Client: The target is a bacterial hexapeptide-repeat transferase.

Target sequence: MGGKGGITIGRNVVLSKFVTIETAGLDLAEGPPYNHHIAKPIFIEDGVWIGTNSSVLSGITIGKNSIIGAGVVVTKDIPANSIIVGLGNRNLK

Starting minibinder: SNISRAALREMTRLMRMQMKMNIDQLAPKIGRKLAEEMKRMMDGHRDRADRFIAKYIRKNVRFDPKTGQYMVYVPDDEMYALMDEIFDDIDRQ

This is the structural model for those sequences.
Amino acid sequence: MGGKGGITIGRNVVLSKFVTIETAGLDLAEGPPYNHHIAKPIFIEDGVWIGTNSSVLSGITIGKNSIIGAGVVVTKDIPANSIIVGLGNRNLK
Amino acid sequence: SNISRAALREMTRLMRMQMKMNIDQLAPKIGRKLAEEMKRMMDGHRDRADRFIAKYIRKNVRFDPKTGQYMVYVPDDEMYALMDEIFDDIDRQ
């Protein structure tokens, strides 16, 4: 998974297919052109399962034993022992 | 919060998976044979197990309107209490 800002993955972590771990964010403070990125570390603690087609944004910590459902974009830190489900509109493919 | 039927079904599936992961984490203490038997029993009585899990989710789930995501937090003691309820019910069958 390596990337800017570092990705730390604990033991017994499951990353399903097509999971995106985003280590860089766009730095708007630098002005146009917007091509400078600020990397923020990501921590995925022991026992985390991340479902298919999910994304983890820069700077996020996912607490131990948490399960991220399919198609979820993780935009906030997730406490330990959490289950996140984000059902998009069923009319989306 | 009122969880949609689709979200409840998916979260129930994920929580059952989290419960199996917890059983595996117990294997060093209770023995691998018993841990595998517990998982087999739960799978053989899935509909009954899921009723207890869904009841827990309905009482404890939160919804974040900004992200459209449902979250439930399942502390270890509540996970083990829920497992006890499920296996007690299965034993009565």

Consultant: Every structure and outcome here is a computer prediction, with nothing measured in a lab.

Client: With the starting binder as the reference, what does M17V/Y70L do?

Consultant: Binder Met17 lies against target Trp49 and Ile67, while Tyr70 pairs its backbone with target Val85. Predicted binding is reduced. Leu70 keeps the pairing, but Val17 no longer reaches Trp49, and leaving that ring less covered may contribute.

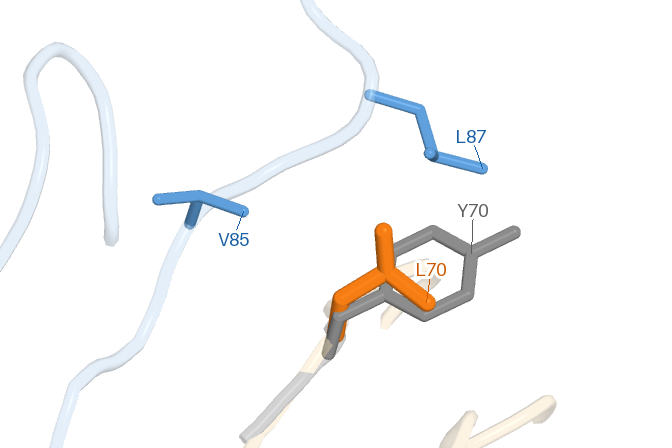
Y70L is shown with the old side chain in gray, the new one in orange, and target Val85 and Leu87 in blue. Each close-up shows one of several predicted models, with close polar atoms joined by dashes; the text counts only contacts that most of the models share.

Client: What about Q18S/V74Y?

Consultant: Gln18 hydrogen-bonds to the target's Asn65 backbone and touches its Ile67 and Ile83; Val74 pairs with target Asn81. Predicted binding is unchanged, so the reference stays. Tyr74 preserves the backbone bond. Ser18 only grazes Ile67, a loss perhaps offset by binder Met21 meeting target Trp49.

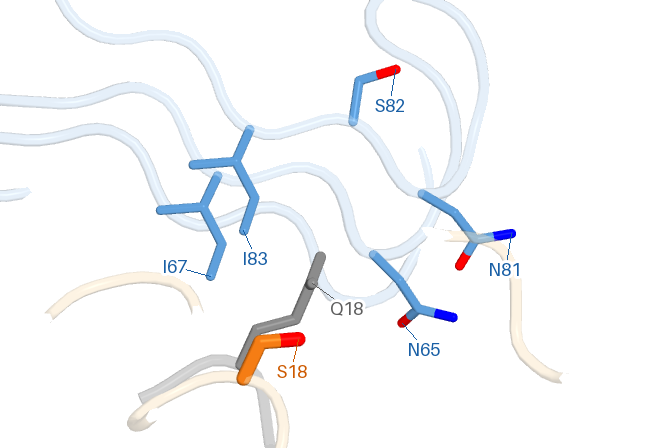
Q18S is shown with target Asn65, Ile67 and Ile83.

Client: How does Q69L/D76E fare?

Consultant: Gln69 hydrogen-bonds to the target's Val73 backbone and rests on its Ile84, and Asp76 brushes target Asn81. The mutant leaves predicted binding unchanged. Leu69 gives up the hydrogen bond but touches target Val72 and Ile84, while binder Phe63 and Tyr70 reach target Leu87. These nonpolar contacts may compensate.

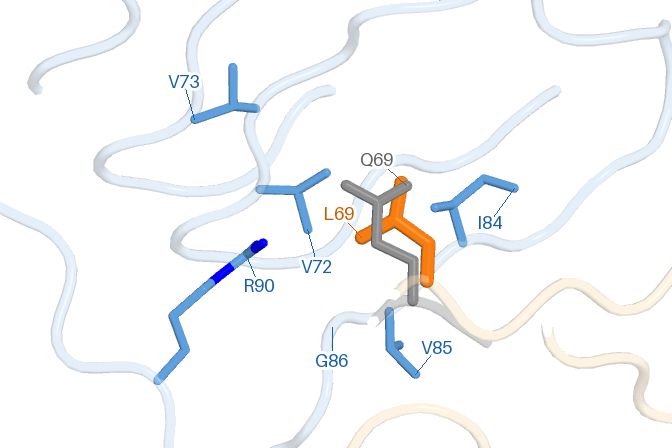
Q69L appears beside target Val72, Val73 and Ile84.

Client: And M15W/Q69G?

Consultant: Met15 sits against target Ile83, and Gln69 holds target Val73 and Ile84. Predicted binding is sharply reduced. The binder cannot be placed reliably, so there are no new contacts to interpret. Tryptophan could crowd the interface, or glycine could loosen the binder's strand.

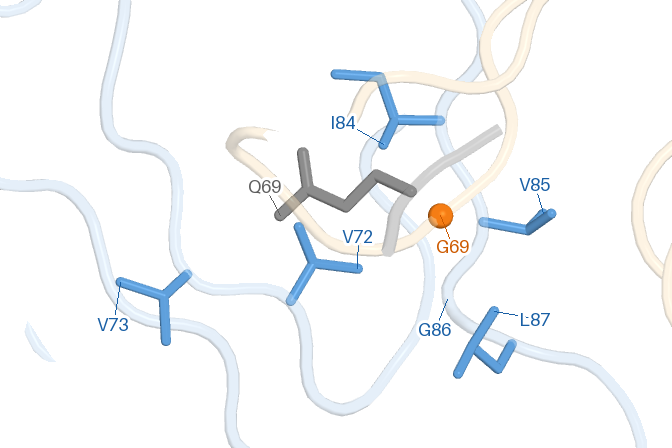
The Q69G site is shown with target Val73 and Ile84.

Client: What happens with T67S/Q69S?

Consultant: Thr67, in a loop, skims target Thr75, close to where Gln69 bonds to target Val73. This pair reduces predicted binding. Ser67 has no lasting contact, and Ser69 makes only glancing ones. Serine is probably too short to supply either glutamine's hydrogen bond or leucine's nonpolar surface.

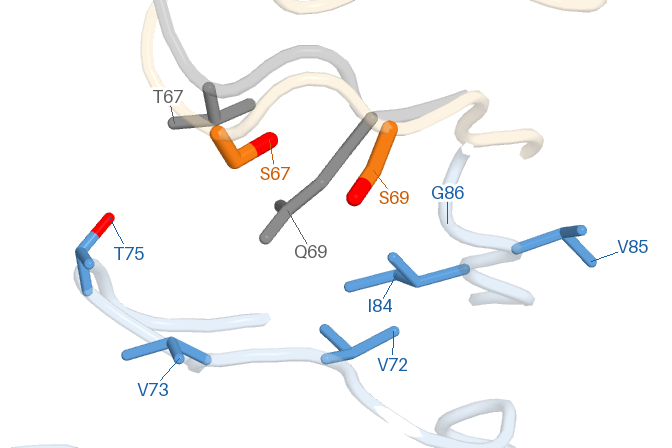
T67S/Q69S is drawn with target Val73, Thr75 and Ile84.

Client: What does M71F/Y73E do?

Consultant: On the binder's second strand, Met71 touches target Ser82 and Ile84, and Tyr73 touches target Ala80 and Asn81. Predicted binding is essentially unchanged. Phe71 retains Ile84, while Glu73 hardly engages the target, suggesting that the tyrosine contacts are dispensable.

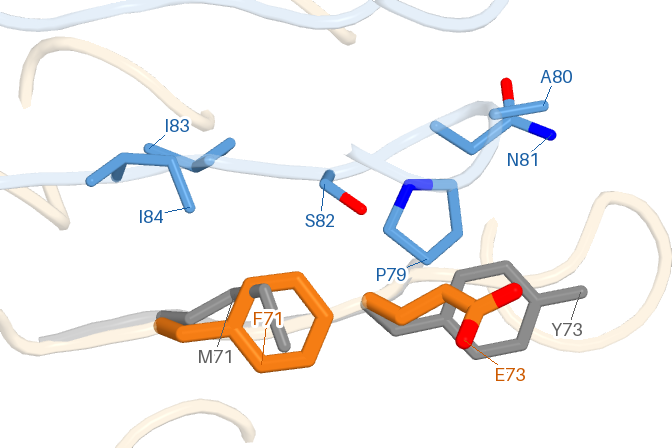
M71F/Y73E is shown with target Ala80, Asn81, Ser82 and Ile84.

Client: How about E10Q/Q69H?

Consultant: Glu10, on the first helix, leans on target Val85, and Gln69 bonds to target Val73. Here predicted binding is reduced. Gln10 keeps its contact, and His69 meets target Val72 and Ile84 without the hydrogen bond. The ring may replace glutamine poorly, though losing the charge at 10 could also matter.

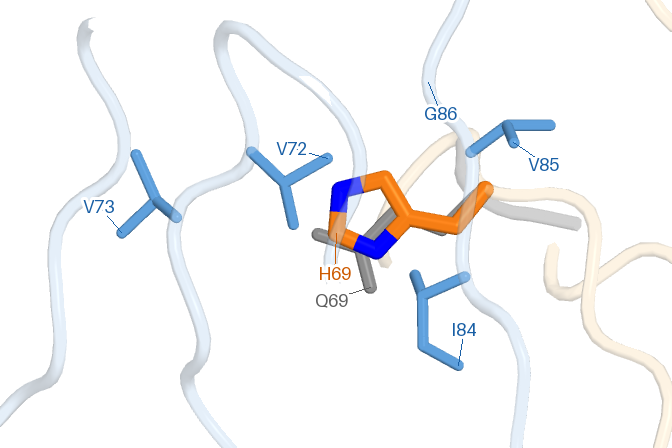
Q69H appears with target Val72, Val73 and Ile84.

Client: And N22R/V72L?

Consultant: Asn22, on the first helix, has no stable target contact. Val72 meets target Ile83 through both backbone and side chain. Predicted binding is improved, and this mutant becomes the reference. Arg22 reaches target Asn65, Leu72 keeps both Ile83 interactions, and binder Tyr70 gains target Leu87. Arginine's length plausibly extends the interface, but either mutation could be responsible.

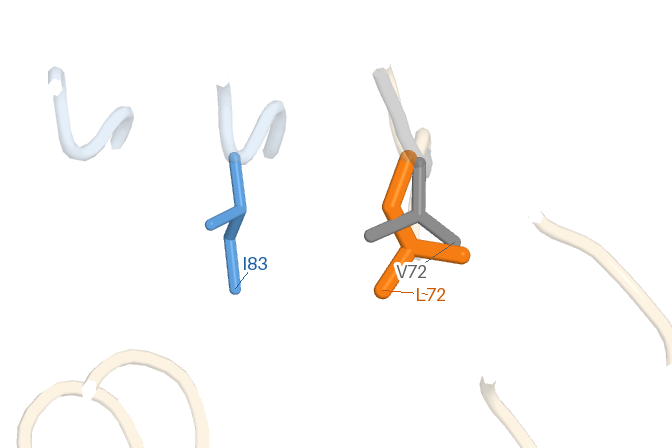
V72L is shown beside target Ile83.

Client: What comes of M11V/Y70V?

Consultant: Met11 spans target Ile83 and Val85; Tyr70 pairs with that valine and touches target Leu87. Against the new reference, predicted binding is reduced. Val11 loses Ile83, and Val70 loses Leu87 despite staying paired. Shorter side chains probably cover this hydrophobic patch less well, and valine is also less suited to a helix.

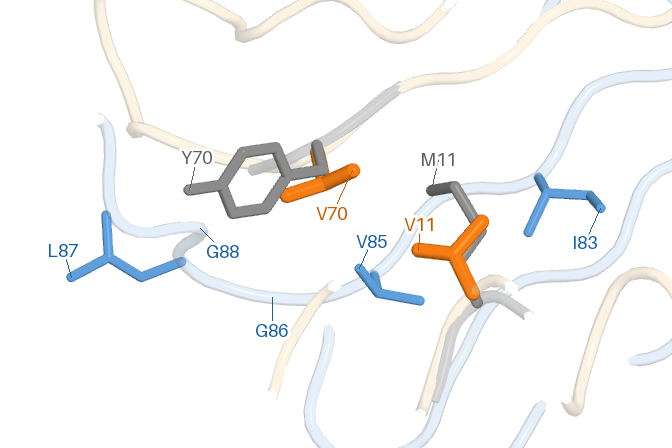
M11V/Y70V is drawn with target Ile83, Val85 and Leu87.

Client: What about S4E/T67Y?

Consultant: Both sit in binder loops, with Ser4 just brushing target Leu87 and Thr67 brushing target Thr75. The result is reduced predicted binding. Glu4 remains marginal and Tyr67 settles against Thr75, so the contacts do not explain the drop.

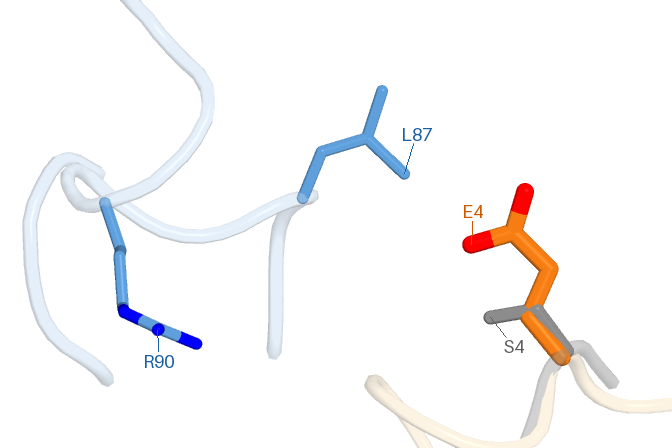
S4E is shown with target Leu87 and Arg90.

Client: How does L14F/Y70H fare?

Consultant: Helix residue Leu14 rests on target Ile67 and Ile83, and Tyr70's ring on target Leu87. Predicted binding is reduced. Phe14 adds target Trp49, Gly69 and Val85, while His70 keeps its backbone bond but loses Leu87. The larger ring at 14 may fit awkwardly despite touching more, or replacing Tyr70 may carry the cost.

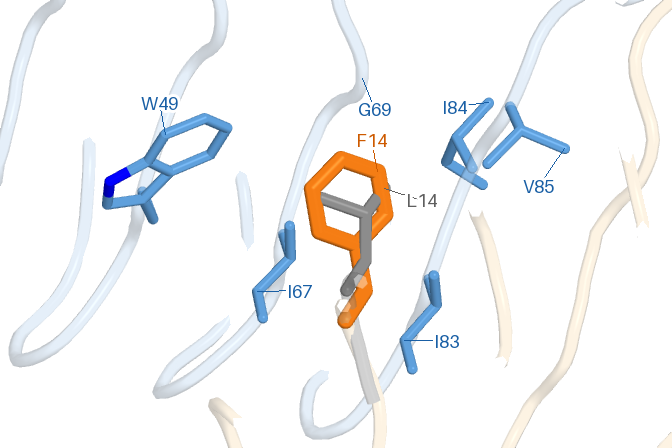
L14F appears among target Trp49, Ile67, Ile83 and Val85.

Client: And A7W/Q69M?

Consultant: Ala7 lightly touches target Val85, and Gln69 bonds to target Val73. Predicted binding is greatly reduced. Trp7 spreads across target Val85, Gly86, Leu87 and Asn89, but Met69 lacks the hydrogen bond, and binder Asp64 loses its salt bridge to target Lys76. The bulky tryptophan may shift the binder enough to disturb that pairing.

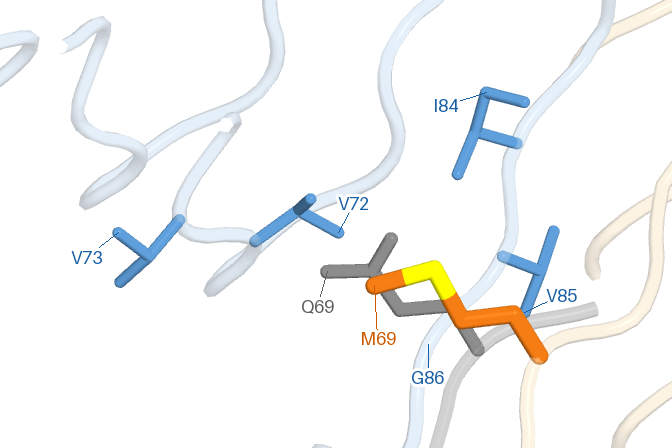
Q69M is shown with target Val72, Val73 and Ile84.

Client: What does Q18Y/Y73T do?

Consultant: In this reference, Gln18 bonds to the target's Asn65 backbone and touches its Ile67, while Tyr73 lies on target Asn81. The pair improves predicted binding and is carried forward as the reference. Tyr18 contacts target Asn65, Ile67, Asn81 and Ile83 and hydrogen-bonds to Asn81. Thr73 bonds to target Ser82, and binder Glu10 gains a salt bridge to target Arg90. Tyrosine's ring and hydroxyl seem suited to this border between nonpolar and polar surface, though threonine may share the credit.

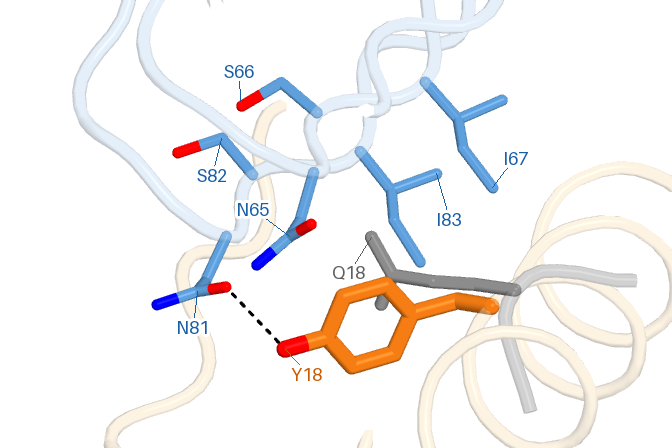
Q18Y is drawn with target Asn65, Ile67, Asn81 and Ile83.

Client: What happens with R22G/Q69R?

Consultant: Arg22 now hydrogen-bonds to target Asn81, and Gln69 still bonds to target Val73. There is a large reduction in predicted binding. Both bonds disappear, as does the bridge to target Arg90. Arg69 lies along target Val72, Ile84, Val85 and Gly86, probably a poor setting for a charge, and glycine may weaken the helix.

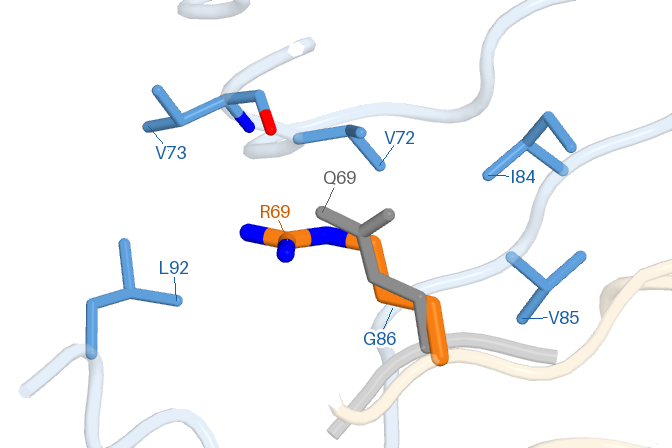
Q69R appears with target Val72, Val73, Ile84 and Val85.

Client: How about M17R/L72V?

Consultant: Met17 covers target Trp49 and Ile67, and Leu72 pairs with the backbone of target Ile83. Predicted binding is unchanged. Arg17 keeps both contacts, presumably through its long hydrocarbon stem, which offers the reach that valine lacks there. Val72 stays paired and adds side-chain contact with Ile83.

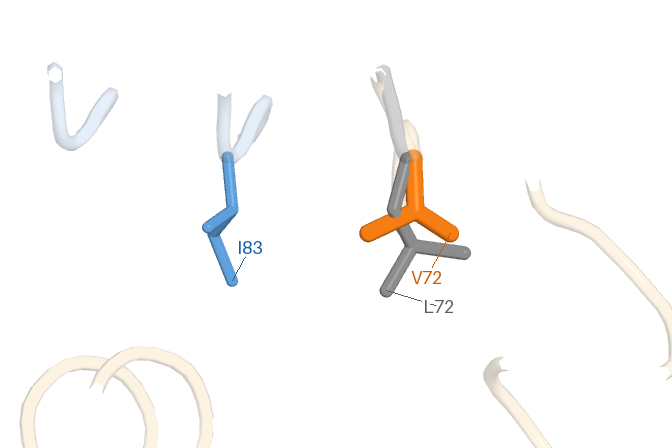
L72V is shown next to target Ile83.

Client: And E10K/Q25R?

Consultant: Glu10 touches target Val85 and bridges to target Arg90; Gln25 hydrogen-bonds to target Asn65. This mutant has reduced predicted binding. Arg25 keeps its bond, but Lys10 makes only faint contacts, and binder Arg22 loses its bond to target Asn81. Repulsion between Lys10 and Arg90 is one plausible cause.

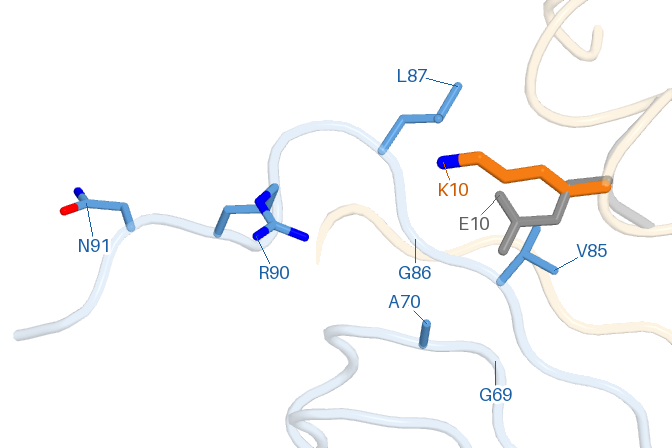
E10K is drawn with target Val85, Leu87 and Arg90.

Client: What about A6Q/F63I?

Consultant: Ala6 has no persistent target contact, and Phe63, on the first strand, only skims target Leu87. Predicted binding remains unchanged. Neither new residue engages the target. Binder Glu10 loses its bridge to target Arg90, as it also does in M17R/L72V, so that bridge appears optional.

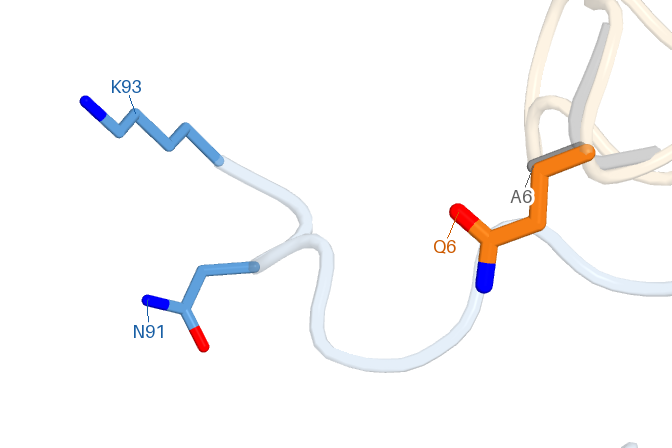
A6Q is shown with target Asn91 and Lys93.

Client: How does V74Q/D76T fare?

Consultant: Val74, just past the second strand, pairs its backbone with target Asn81, which binder Asp76 grazes. Predicted binding is strongly reduced. Both interactions survive, and binder Met21 leaving target Asn65 hardly explains so large a drop. The mutations might instead unsettle the binder's own fold.

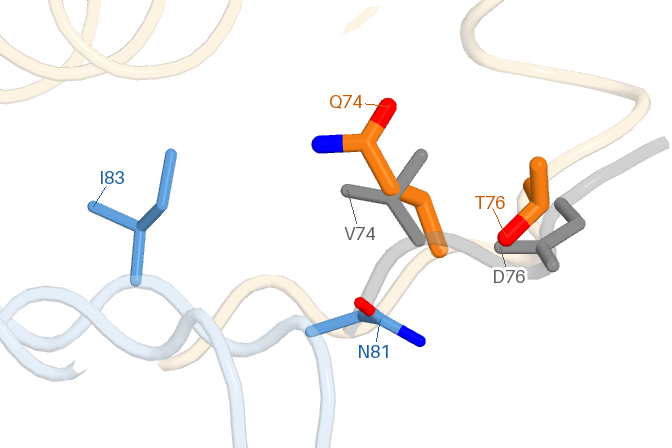
V74Q/D76T appears with target Asn81 and Ile83.

Client: What does A7S/M71W do?

Consultant: Ala7 sits at the fringe of target Val85 and Leu87, and Met71 rests on target Ile84. Predicted binding is unchanged, so the reference stays. Ser7 bonds to the target's Gly86 backbone, and Trp71 adds target Lys76, Ile78 and Pro79, apparently without net benefit.

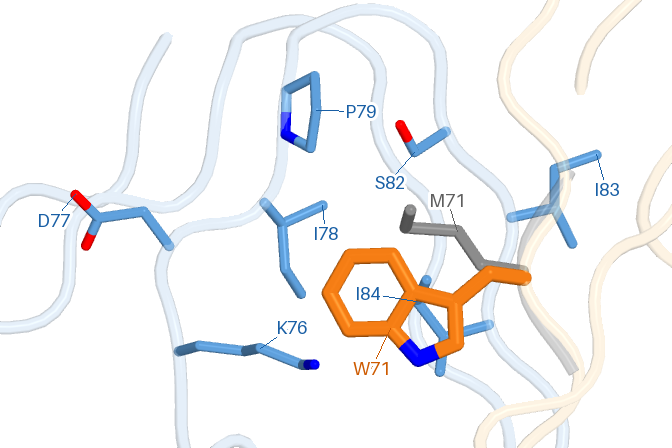
M71W is shown with target Lys76, Ile78, Pro79 and Ile84.

Client: Which design is best overall?

Consultant: The one combining N22R/V72L with Q18Y/Y73T, whose predicted binding is greatly improved over the start and whose interface is modelled with confidence.

Its sequence: SNISRAALREMTRLMRMYMKMRIDQLAPKIGRKLAEEMKRMMDGHRDRADRFIAKYIRKNVRFDPKTGQYMLTVPDDEMYALMDEIFDDIDRQ

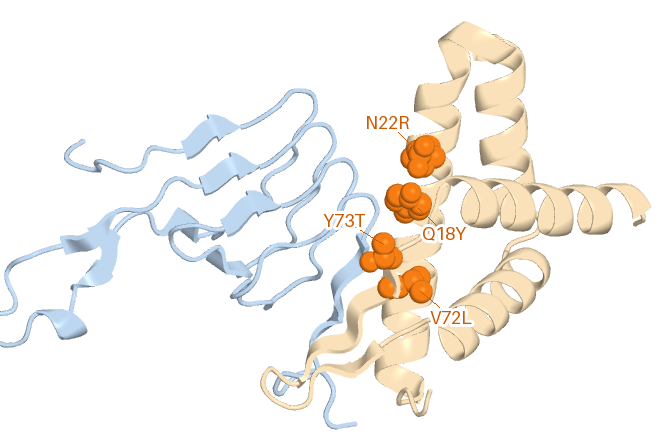
The final complex is shown with the target in pale blue, the binder in pale orange, and side chains that differ from the start as orange spheres.

Client: So what does this target want from a binder?

Consultant: The predictions favor a strand paired along the target's edge, with a helix covering the neighboring hydrophobic patch. Binder residues 68, 70, 72 and 74 make backbone bonds to target Leu87, Val85, Ile83 and Asn81. On the helix, Met11, Leu14 and Met15 supply aliphatic surface for target Ile67, Ile83 and Val85, while position 17 seems to need enough length to reach target Trp49. Binder Tyr18, Arg22, Gln25 and Thr73 add hydrogen bonds at the polar rim formed by target Asn65, Asn81 and Ser82.

Because the mutations come in pairs, preferences at single positions are inferences. In the binder, the predictions favor keeping Gln69, where leucine is the only replacement seen without a loss, and Tyr70, whose replacements all accompany reduced predicted binding. Position 71 accepts large nonpolar residues, and 72 takes valine or leucine. They argue against valine at 11 or 17, bulky rings at 7, 14 or 15, a positive charge at 10, glycine at 22 or 69, and the pairs S4E/T67Y and V74Q/D76T. Extra contacts alone are no assurance of improved predicted binding.